Biochemist: The target is the transcriptional regulator WhiB: MENWRDHAMCRDEDPDLFFPIGNTGPALVQTEQAKAICHRCPVQTRCLEWAMDTGQAIGVWGGTSEAERRSLQRRRARAGRTPG

The starting antibody Fv is: VH: EVQLLESGGGLVQPGGSLRLSCAASGFTISEGTMSWVRQAPGKGLEWVSSIRPSNGYTYYADSVKGRFTISRDNSKNTLYLQMNSLRAEDTAVYYCARPGQYTSSGPEYGYVWGQGTTVTVSS VL: QAVLTQPASLSASPGASASLTCTLRSGISVGDRSIYWYQQKPGSPPQYLLRYGSDSDKQQGSGVPSRFSGSKDASANAGILLISGLQSEDEADYYCMIYRDFRQVFGGGTKLTVL

A model of the two together, with the target as the first chain:
């Protein structure tokens, strides 16, 4: 697997833009700024899959916040299970 | 308050090794990018290496790749730079740096810098 | 060709303005990224001044006077640090920096002399 990161839009950005701290107004603005970059990224889907598969607990990955990835993980778990 | 304190510099012969340390306080080093930046006497700033938050991906300037290793010990909140196969051109003040302070008003971009530790490589 | 080019020196009078440029190499657009600026006085580590991406995406460093500001000149493919109302304490070396390819790239620095 070649380095999908070589095609990432975030490679030329301050990496800490993608690691907002807290949930205040400025941190929320930072999160939206990071997401905007991810939404233009040609490898967004691979980045998200990698973050979910490796359990990245902090940061914006593939256009998603920590809370959003938690929700997506719960959806994956439900989709893999058939109620009785 | 965020503080960074470098140590481990000294005089070393070409081909030798040194390990620099950077003790951090006021934040958790795994939550932000940590960098080493050096400055040779009378010269400008040169980025040396960085380690990313969380997953610990590392990046190196071409001039040091293969000889220097950046690492961190999260339990000691300390950043390291292992320098092997040292050359005269590695002589510099080495600064530990991190992204700006995070406050209740949000993150400040830019670097908080330590005072530096001096490495002299001389026969 | 250097990724970032800064003039080696610049002189200006007290009370005047200084415009420090940071020119990006052909093939690297100033429009695609933020330009970071640092001040360094003799014997001291560098200090962060500001970041300029656009008028709606910029940041002043903590404690940095408003007479320091950033801008871009797209036709010259350059970032600009403007220092208005020059004071003697503004005499220092000034560095620009960008992120590129997951790395940090510094300019060579400009020595500002306030005469």
């Amino acid at each position: 697997m070649e380095n999908w990161r070589d095609h990432a839009m975030c490679r030329d950005e301050d990496p800490d833009l993608f690691f907002p701290i807290g949930n205040t107004g400025p941190a929320l603005v930072q999160t939206e700024q990071a997401k905007a970059i991810c939404h233009r990224c040609p490898v967004q889907t691979r980045c998200l899959e990698w973050a979910m598969d490796t359990g990245q607990a902090i940061g914006v990955w593939g256009g998603t916040s920590e809370a959003e990835r938690r929700s997506l993980q719960r959806r994956r778990a439900r989709a893999g299970r058939t109620p009785g | 308050e965020v503080q960074l304190l470098e140590s481990g510099g000294g005089l070393v012969q070409p081909g030798g090794s040194l390990r620099l340390s950077c003790a951090a306080s006021g934040f958790t080093i795994s939550e932000g990018t940590m960098s080493w930046v050096r400055q040779a006497p009378g010269k400008g700033l040169e980025w040396v290496s960085s380690i990313r938050p969380s997953n610990g991906y590392t990046y190196y300037a071409d001039s040091v790749k293969g000889r220097f290793t950046i690492s961190r010990d999260n339990s000691k909140n300390t950043l390291y730079l292992q320098m092997n196969s040292l050359r005269a051109e590695d002589t510099a003040v080495y600064y530990c740096a991190r992204p700006g302070q995070y406050t209740s008003s949000g993150p400040e971009y830019g670097y908080v810098w330590g005072q530096g530790t001096t490495v002299t490589v001389s026969s | 060709q250097a990724v970032l080019t800064q003039p080696a020196s610049l002189s200006a009078s007290p009370g005047a303005s200084a415009s420090l440029t940071c020119t990006l190499r052909s093939g690297i657009s100033v429009g695609d990224r933020s330009i970071y600026w640092y001040q360094q006085k003799p014997g001291s580590p560098p200090q962060y001044l500001l970041r300029y991406g656009s008028d709606s995406d910029k940041q002043q460093g903590s404690g940095v006077p408003s007479r320091f500001s950033g801008s871009k000149d797209a036709s010259a493919n350059a970032g600009i640090l403007l220092i208005s109302g020059l004071q003697s304490e503004d005499e220092a070396d000034y560095y620009c920096m960008i992120y590129r390819d997951f790395r940090q790239v510094f300019g060579g620095g400009t020595k500002l002399t306030v005469l």

Where do they meet?

Structural biologist: Mainly along target R11 to D16, a largely acidic stretch, with R5, F19, Q56 and I58 also involved. Binder residues carry a VH or VL label, unlabelled ones are the target's, and numbering is sequential along each chain. All structures and binding effects here are computed estimates that would need experimental confirmation.

Biochemist: The first step pairs G to Y at position 32 of VH with D to S at position 57 of VL. Gain, loss, or wash?

Structural biologist: The glycine only grazes D16, and the aspartate has no consistent target contact. A predicted loss, so the start remains the current lead. The variant cannot be placed reliably. Tyrosine may crowd a spot suited to glycine, but neither mutation is isolated.

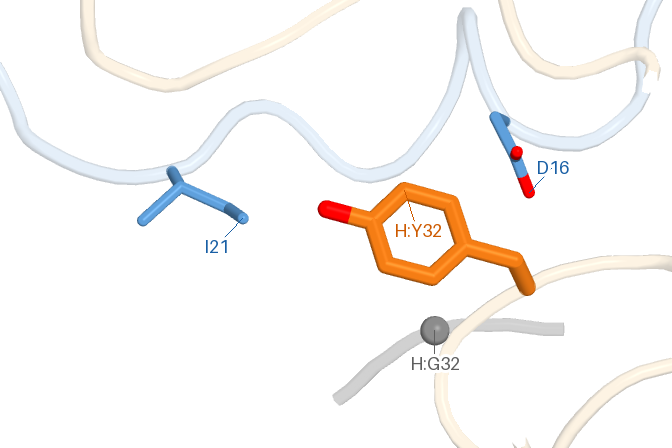
G to Y at VH position 32 near D16 and I21, with the old residue gray, the new one orange and target residues blue. Each close-up shows one of several predicted models, with close polar atoms joined by dashes; a bond that most other predictions lack is treated as absent in the text.

Biochemist: Classify S to Y at position 54 of VH: is predicted binding increased, decreased, or unchanged?

Structural biologist: This CDR-H2 serine hydrogen-bonds to Q56 and rests against I58. Increased, making this the current lead. Tyrosine gives up that bond but lies against both F19 and I58. Covering this hydrophobic patch probably outweighs the cost, even though VH Y57 also loses contact with R5.

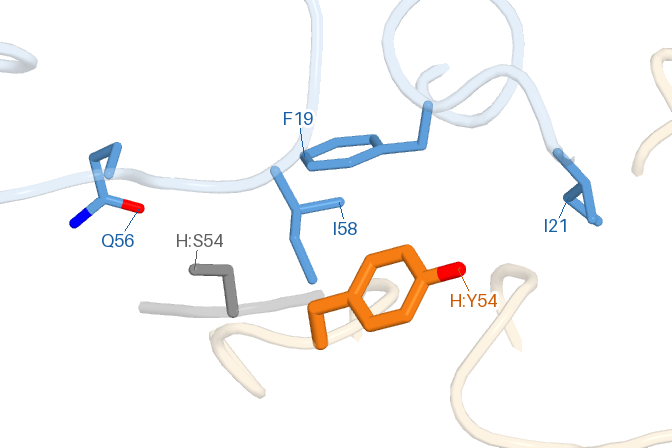
S to Y at VH position 54, with F19, I21, Q56 and I58.

Biochemist: In VH, does E to D at position 31 with Y to F at position 54 help or hurt?

Structural biologist: The glutamate touches I21, and the tyrosine F19 and I58. The pair hurts predicted binding and is dropped. Both replacements keep those partners, and VL R33 adds packing against D12, so the contacts don't explain the decline.

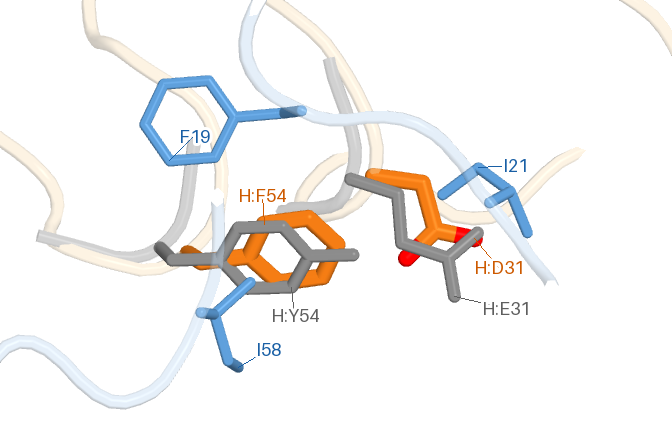
E to D at VH position 31 and Y to F at 54, with F19, I21 and I58.

Biochemist: Quick check on Y to V at position 54 of VH plus Y to T at position 99 of VL: gain, loss, or wash?

Structural biologist: The first ring covers F19 and I58, while the second, in CDR-L3, lies along D12 to P15. A large predicted loss, so both tyrosines stay. No dependable bound arrangement emerges. Small branched side chains probably cannot replace two broad rings, though their shares of the damage are unknown.

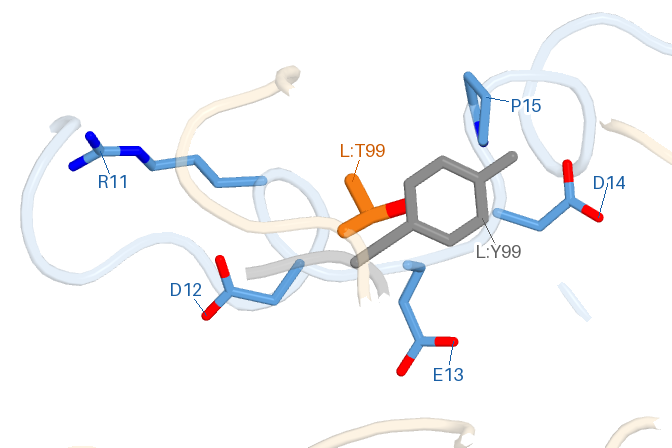
Y to T at VL position 99, beside R11 through P15.

Biochemist: How would you classify T to Y at position 33 of VH with F to K at position 102 of VL?

Structural biologist: The threonine touches P15 and hydrogen-bonds to D16 through both backbone and side chain. The phenylalanine leans on R5 and R11 and shares a backbone hydrogen bond with R11. Predicted binding is greatly decreased, and neither mutation is kept. The pose is uncertain, but tyrosine could crowd D16, and lysine could repel the two arginines.

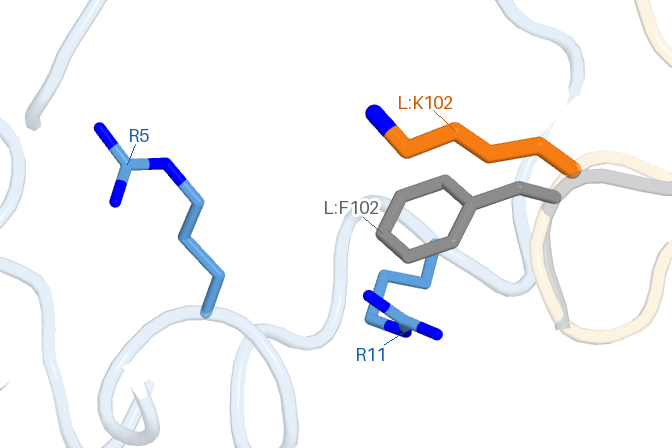
F to K at VL position 102, with R5 and R11.

Biochemist: In VL, does D to R at position 32 with R to G at position 100 hurt or help?

Structural biologist: The aspartate just brushes E13, and the arginine R11 and D12. It hurts in the prediction, so the current lead stands. The new arginine sits near the like-charged R40, while glycine keeps the faint contacts. Repulsion or a looser CDR-L3 could be responsible, despite added packing between VL R33 and D12.

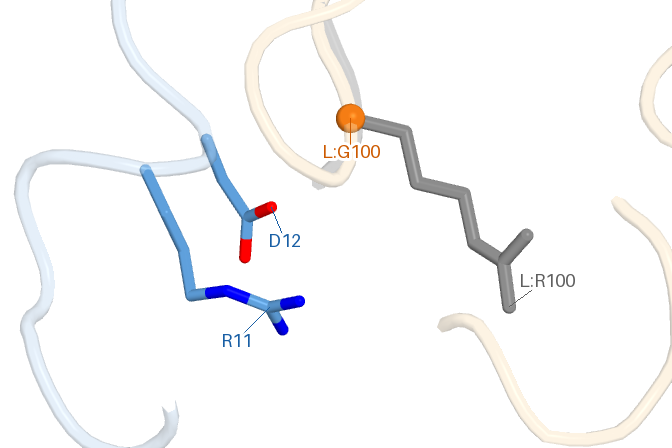
R to G at VL position 100, with R11 and D12.

Biochemist: Next is N to L at position 55 of VH with D to G at position 101 of VL. Gain, loss, or wash?

Structural biologist: The asparagine hardly reaches Q56 and W61. The aspartate packs against R11, forms a salt bridge with it, and hydrogen-bonds through its backbone to R11 and D12. A computed loss, and both are set aside. Leucine meets W61 and VH Y57 returns to R5, but glycine keeps only the backbone bonds. Its flexibility may make those costlier to hold, though the leucine could also contribute.

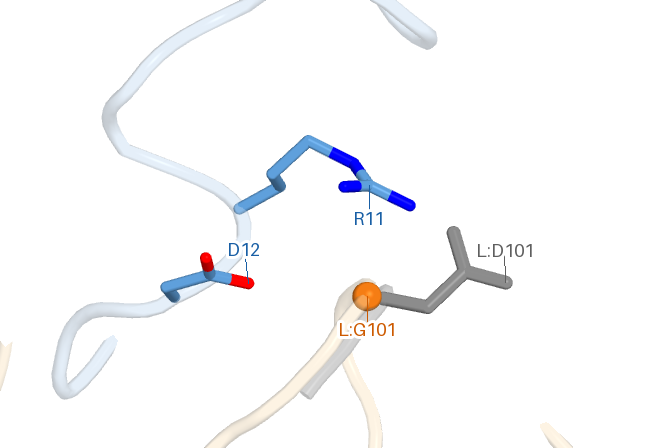
D to G at VL position 101, with R11 and D12.

Biochemist: Classify Y to F at position 54 of VH on its own.

Structural biologist: The tyrosine covers F19 and I58. Expected binding is essentially unchanged, and tyrosine stays. Phenylalanine covers the same pair, although VL F102 slips off R5. The ring seems to matter more than the hydroxyl, which points to the aspartate at VH position 31, or the combination, for the earlier decline.

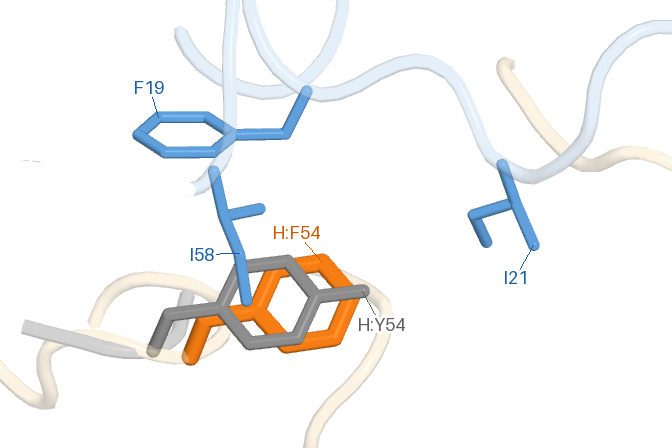
Y to F at VH position 54, with F19, I21 and I58.

Biochemist: Does T to K at position 33 of VH help or hurt?

Structural biologist: This is the CDR-H1 threonine that touches P15 and bonds twice to D16. It hurts predicted binding badly and is rejected. No trustworthy pose remains, even though lysine complements D16 in charge. The position probably needs a short hydrogen-bonding side chain.

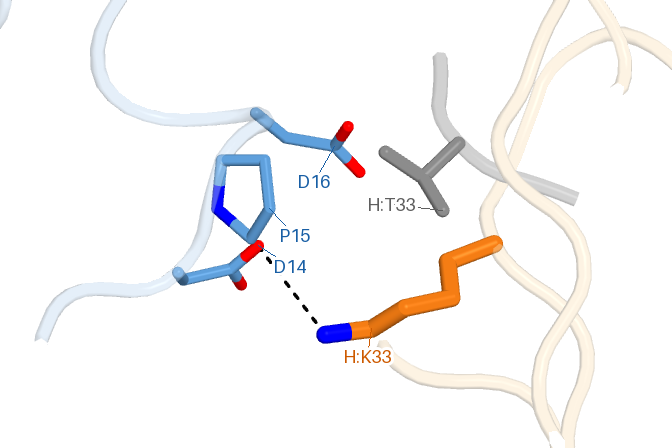
T to K at VH position 33, with D14, P15 and D16.

Biochemist: In VL, take D to R at position 101 with F to Y at position 102. Gain, loss, or wash?

Structural biologist: The aspartate has its salt bridge and packing with R11, the ring rests on R5 and R11, and both make backbone bonds. A predicted gain, and the pair enters the current lead. The backbone bonds and ring packing survive, tyrosine adds a hydrogen bond to the R5 backbone, and VH Y57 settles against R5. These additions may outweigh the lost salt bridge, but neither mutation can take sole credit.

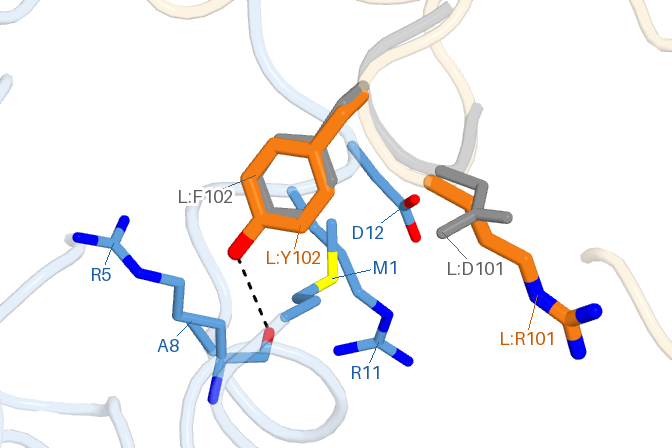
D to R at VL position 101 and F to Y at 102, with R5, A8, R11 and D12.

Biochemist: With S to M at position 104 of VH, is binding increased, decreased, or unchanged?

Structural biologist: In the current lead, this CDR-H3 serine bonds to the I21 backbone and touches A27. Modelled binding is about unchanged, so serine stays. Methionine lies against V29 and Q33 instead, and VH Y102 also meets Q33. New packing apparently offsets the lost bond.

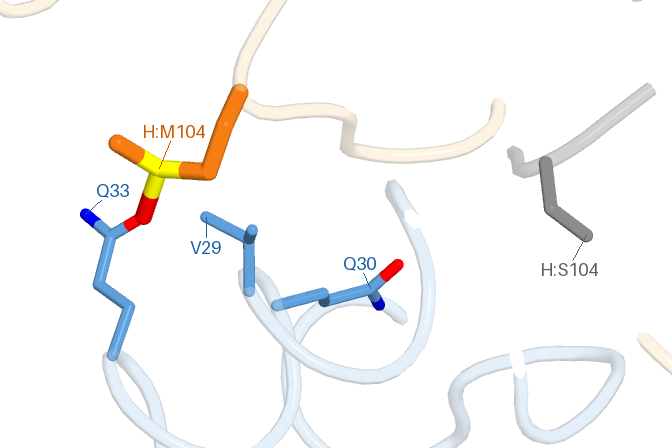
S to M at VH position 104 near V29, Q30 and Q33, with the old binder overlaid on the new pose.

Biochemist: Say whether Y to F at position 99 of VL hurts or helps.

Structural biologist: The tyrosine spans D12 to P15. Neither, by the prediction, and it is retained. Phenylalanine loses D12 but still covers E13 to P15, suggesting that the ring does most of the work.

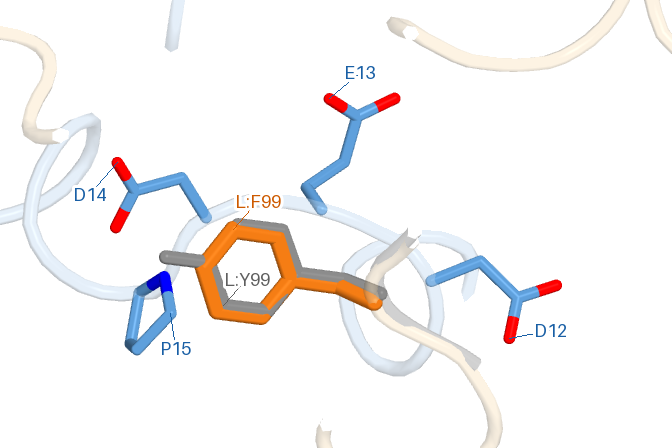
Y to F at VL position 99, beside D12 through P15.

Biochemist: In VH, P to N at position 53 comes with Y to E at position 57. Gain, loss, or wash?

Structural biologist: Proline sits against F19, while tyrosine hydrogen-bonds to R5 and packs against R5 and W50. A predicted loss, so this step is discarded. Asparagine only skims D16 and F19, and glutamate finds no stable partner. VL Y102 loses its packing on R5, though VL R101 gains some on R11. Removing proline may cost both hydrophobic contact and loop rigidity, but the two effects are entangled.

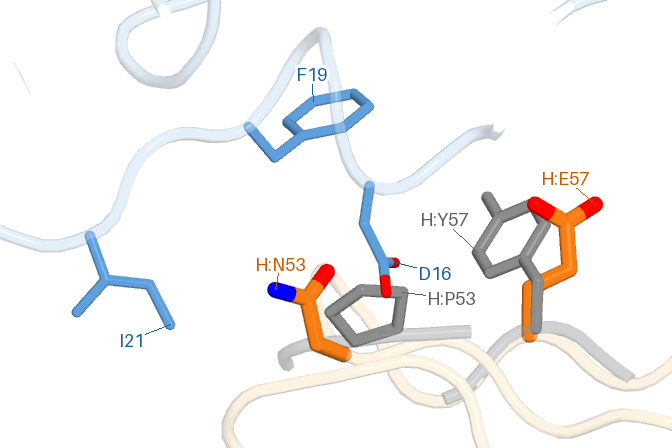
P to N at VH position 53 and Y to E at 57, with D16, F19 and I21 and the old binder overlaid on the new pose.

Biochemist: Classify Y to L at position 57 of VH.

Structural biologist: Again, the tyrosine engages R5 and W50. Predicted binding is roughly unchanged, and the current lead holds. Leucine scarcely reaches R5, so this ring's contacts appear dispensable.

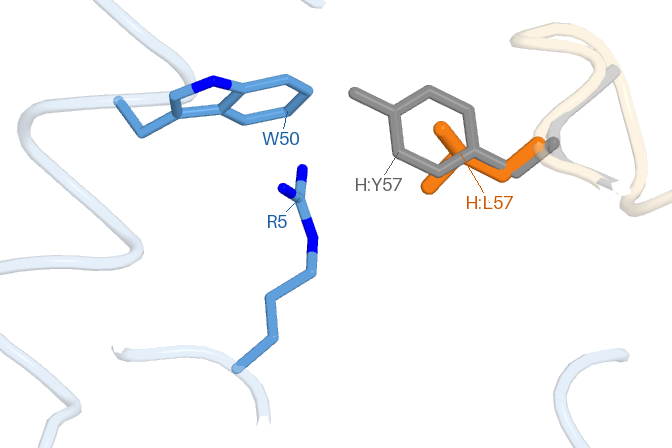
Y to L at VH position 57, with R5 and W50.

Biochemist: Does Y to E at position 57 of VH help or hurt alongside G to K at position 53 of VL?

Structural biologist: The tyrosine has those same partners, and the CDR-L2 glycine has no lasting contact. The pair helps predicted binding and joins the current lead. Glutamate forms a salt bridge with R5, and lysine another with E13. Elsewhere, VL D32 pairs with R40, VH N55 hydrogen-bonds to Q56, and VH S104 to Q30. Charge matching is a plausible reason, but the same glutamate appeared in a losing pair, so its value may depend on context.

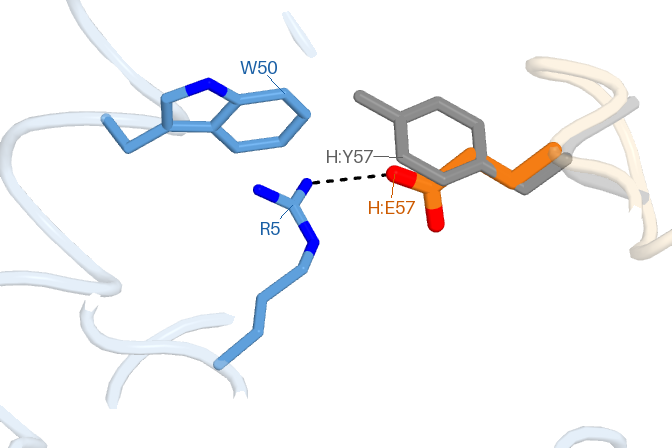
Y to E at VH position 57, with R5 and W50.

Biochemist: Quick check on E to Y at position 31 of VH: gain, loss, or wash?

Structural biologist: The glutamate now only grazes I21. A computed wash, so it stays. Tyrosine makes equally faint contact, while VH R52 gains packing on P15 and VH S104 loses a hydrogen bond to Q30. The position looks peripheral.

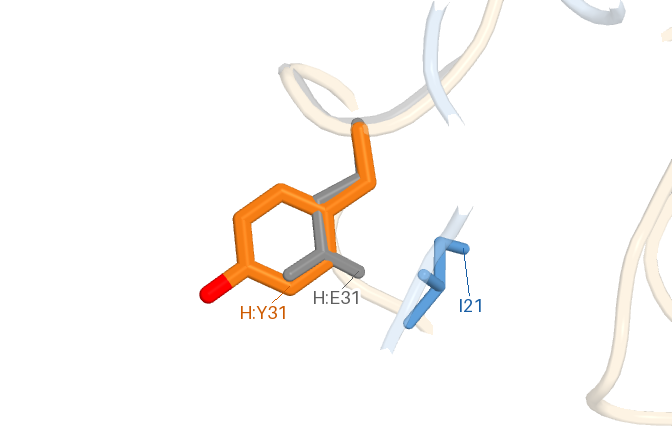
E to Y at VH position 31, beside I21.

Biochemist: Which design comes out best overall?

Structural biologist: The one carrying VH Y54 and VH E57 with VL K53, VL R101 and VL Y102. It is predicted to bind far better than the start, with a confidently modelled interface. Its sequence is: VH: EVQLLESGGGLVQPGGSLRLSCAASGFTISEGTMSWVRQAPGKGLEWVSSIRPYNGETYYADSVKGRFTISRDNSKNTLYLQMNSLRAEDTAVYYCARPGQYTSSGPEYGYVWGQGTTVTVSS VL: QAVLTQPASLSASPGASASLTCTLRSGISVGDRSIYWYQQKPGSPPQYLLRYKSDSDKQQGSGVPSRFSGSKDASANAGILLISGLQSEDEADYYCMIYRRYRQVFGGGTKLTVL

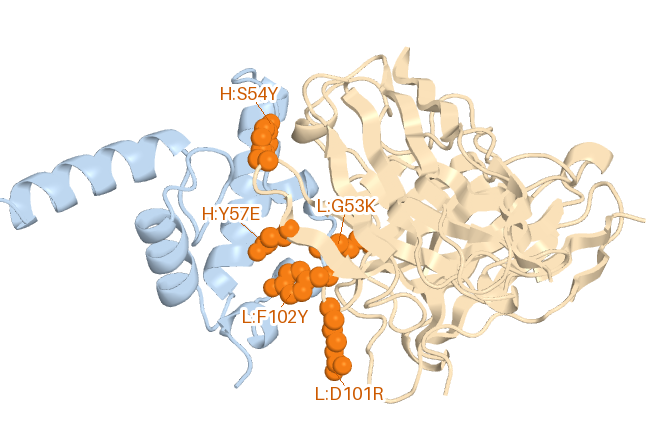
The whole final complex, with the target pale blue, the binder pale orange and side chains that differ from the start as orange spheres.

Biochemist: So what does this target want from a binder?

Structural biologist: The predictions favor a small hydrogen-bonding residue, VH T33, against D16, supported by three aromatic rings. VH position 54 covers F19 and I58, and VL position 99 lies along E13 to P15, with tyrosine or phenylalanine serving at either. VL position 102 rests on R5 and R11, where tyrosine can add a hydrogen bond. The CDR-L3 backbone holds R11 and D12, while VH Y102 and VH S104 engage the helix around Q30.

Around that core, they favor matched charges: VL R33 with D12, VL K53 with E13, VL D32 with R40 and VH E57 with R5. That preference has exceptions, since VL R101 is tolerated beside R11.

They argue most strongly against long or bulky side chains at VH position 33. On evidence from paired mutations only, they also discourage shrinking the key rings, placing positive charge at VL position 32 or 102, introducing glycine into CDR-L3, and replacing VH G32 or VH P53.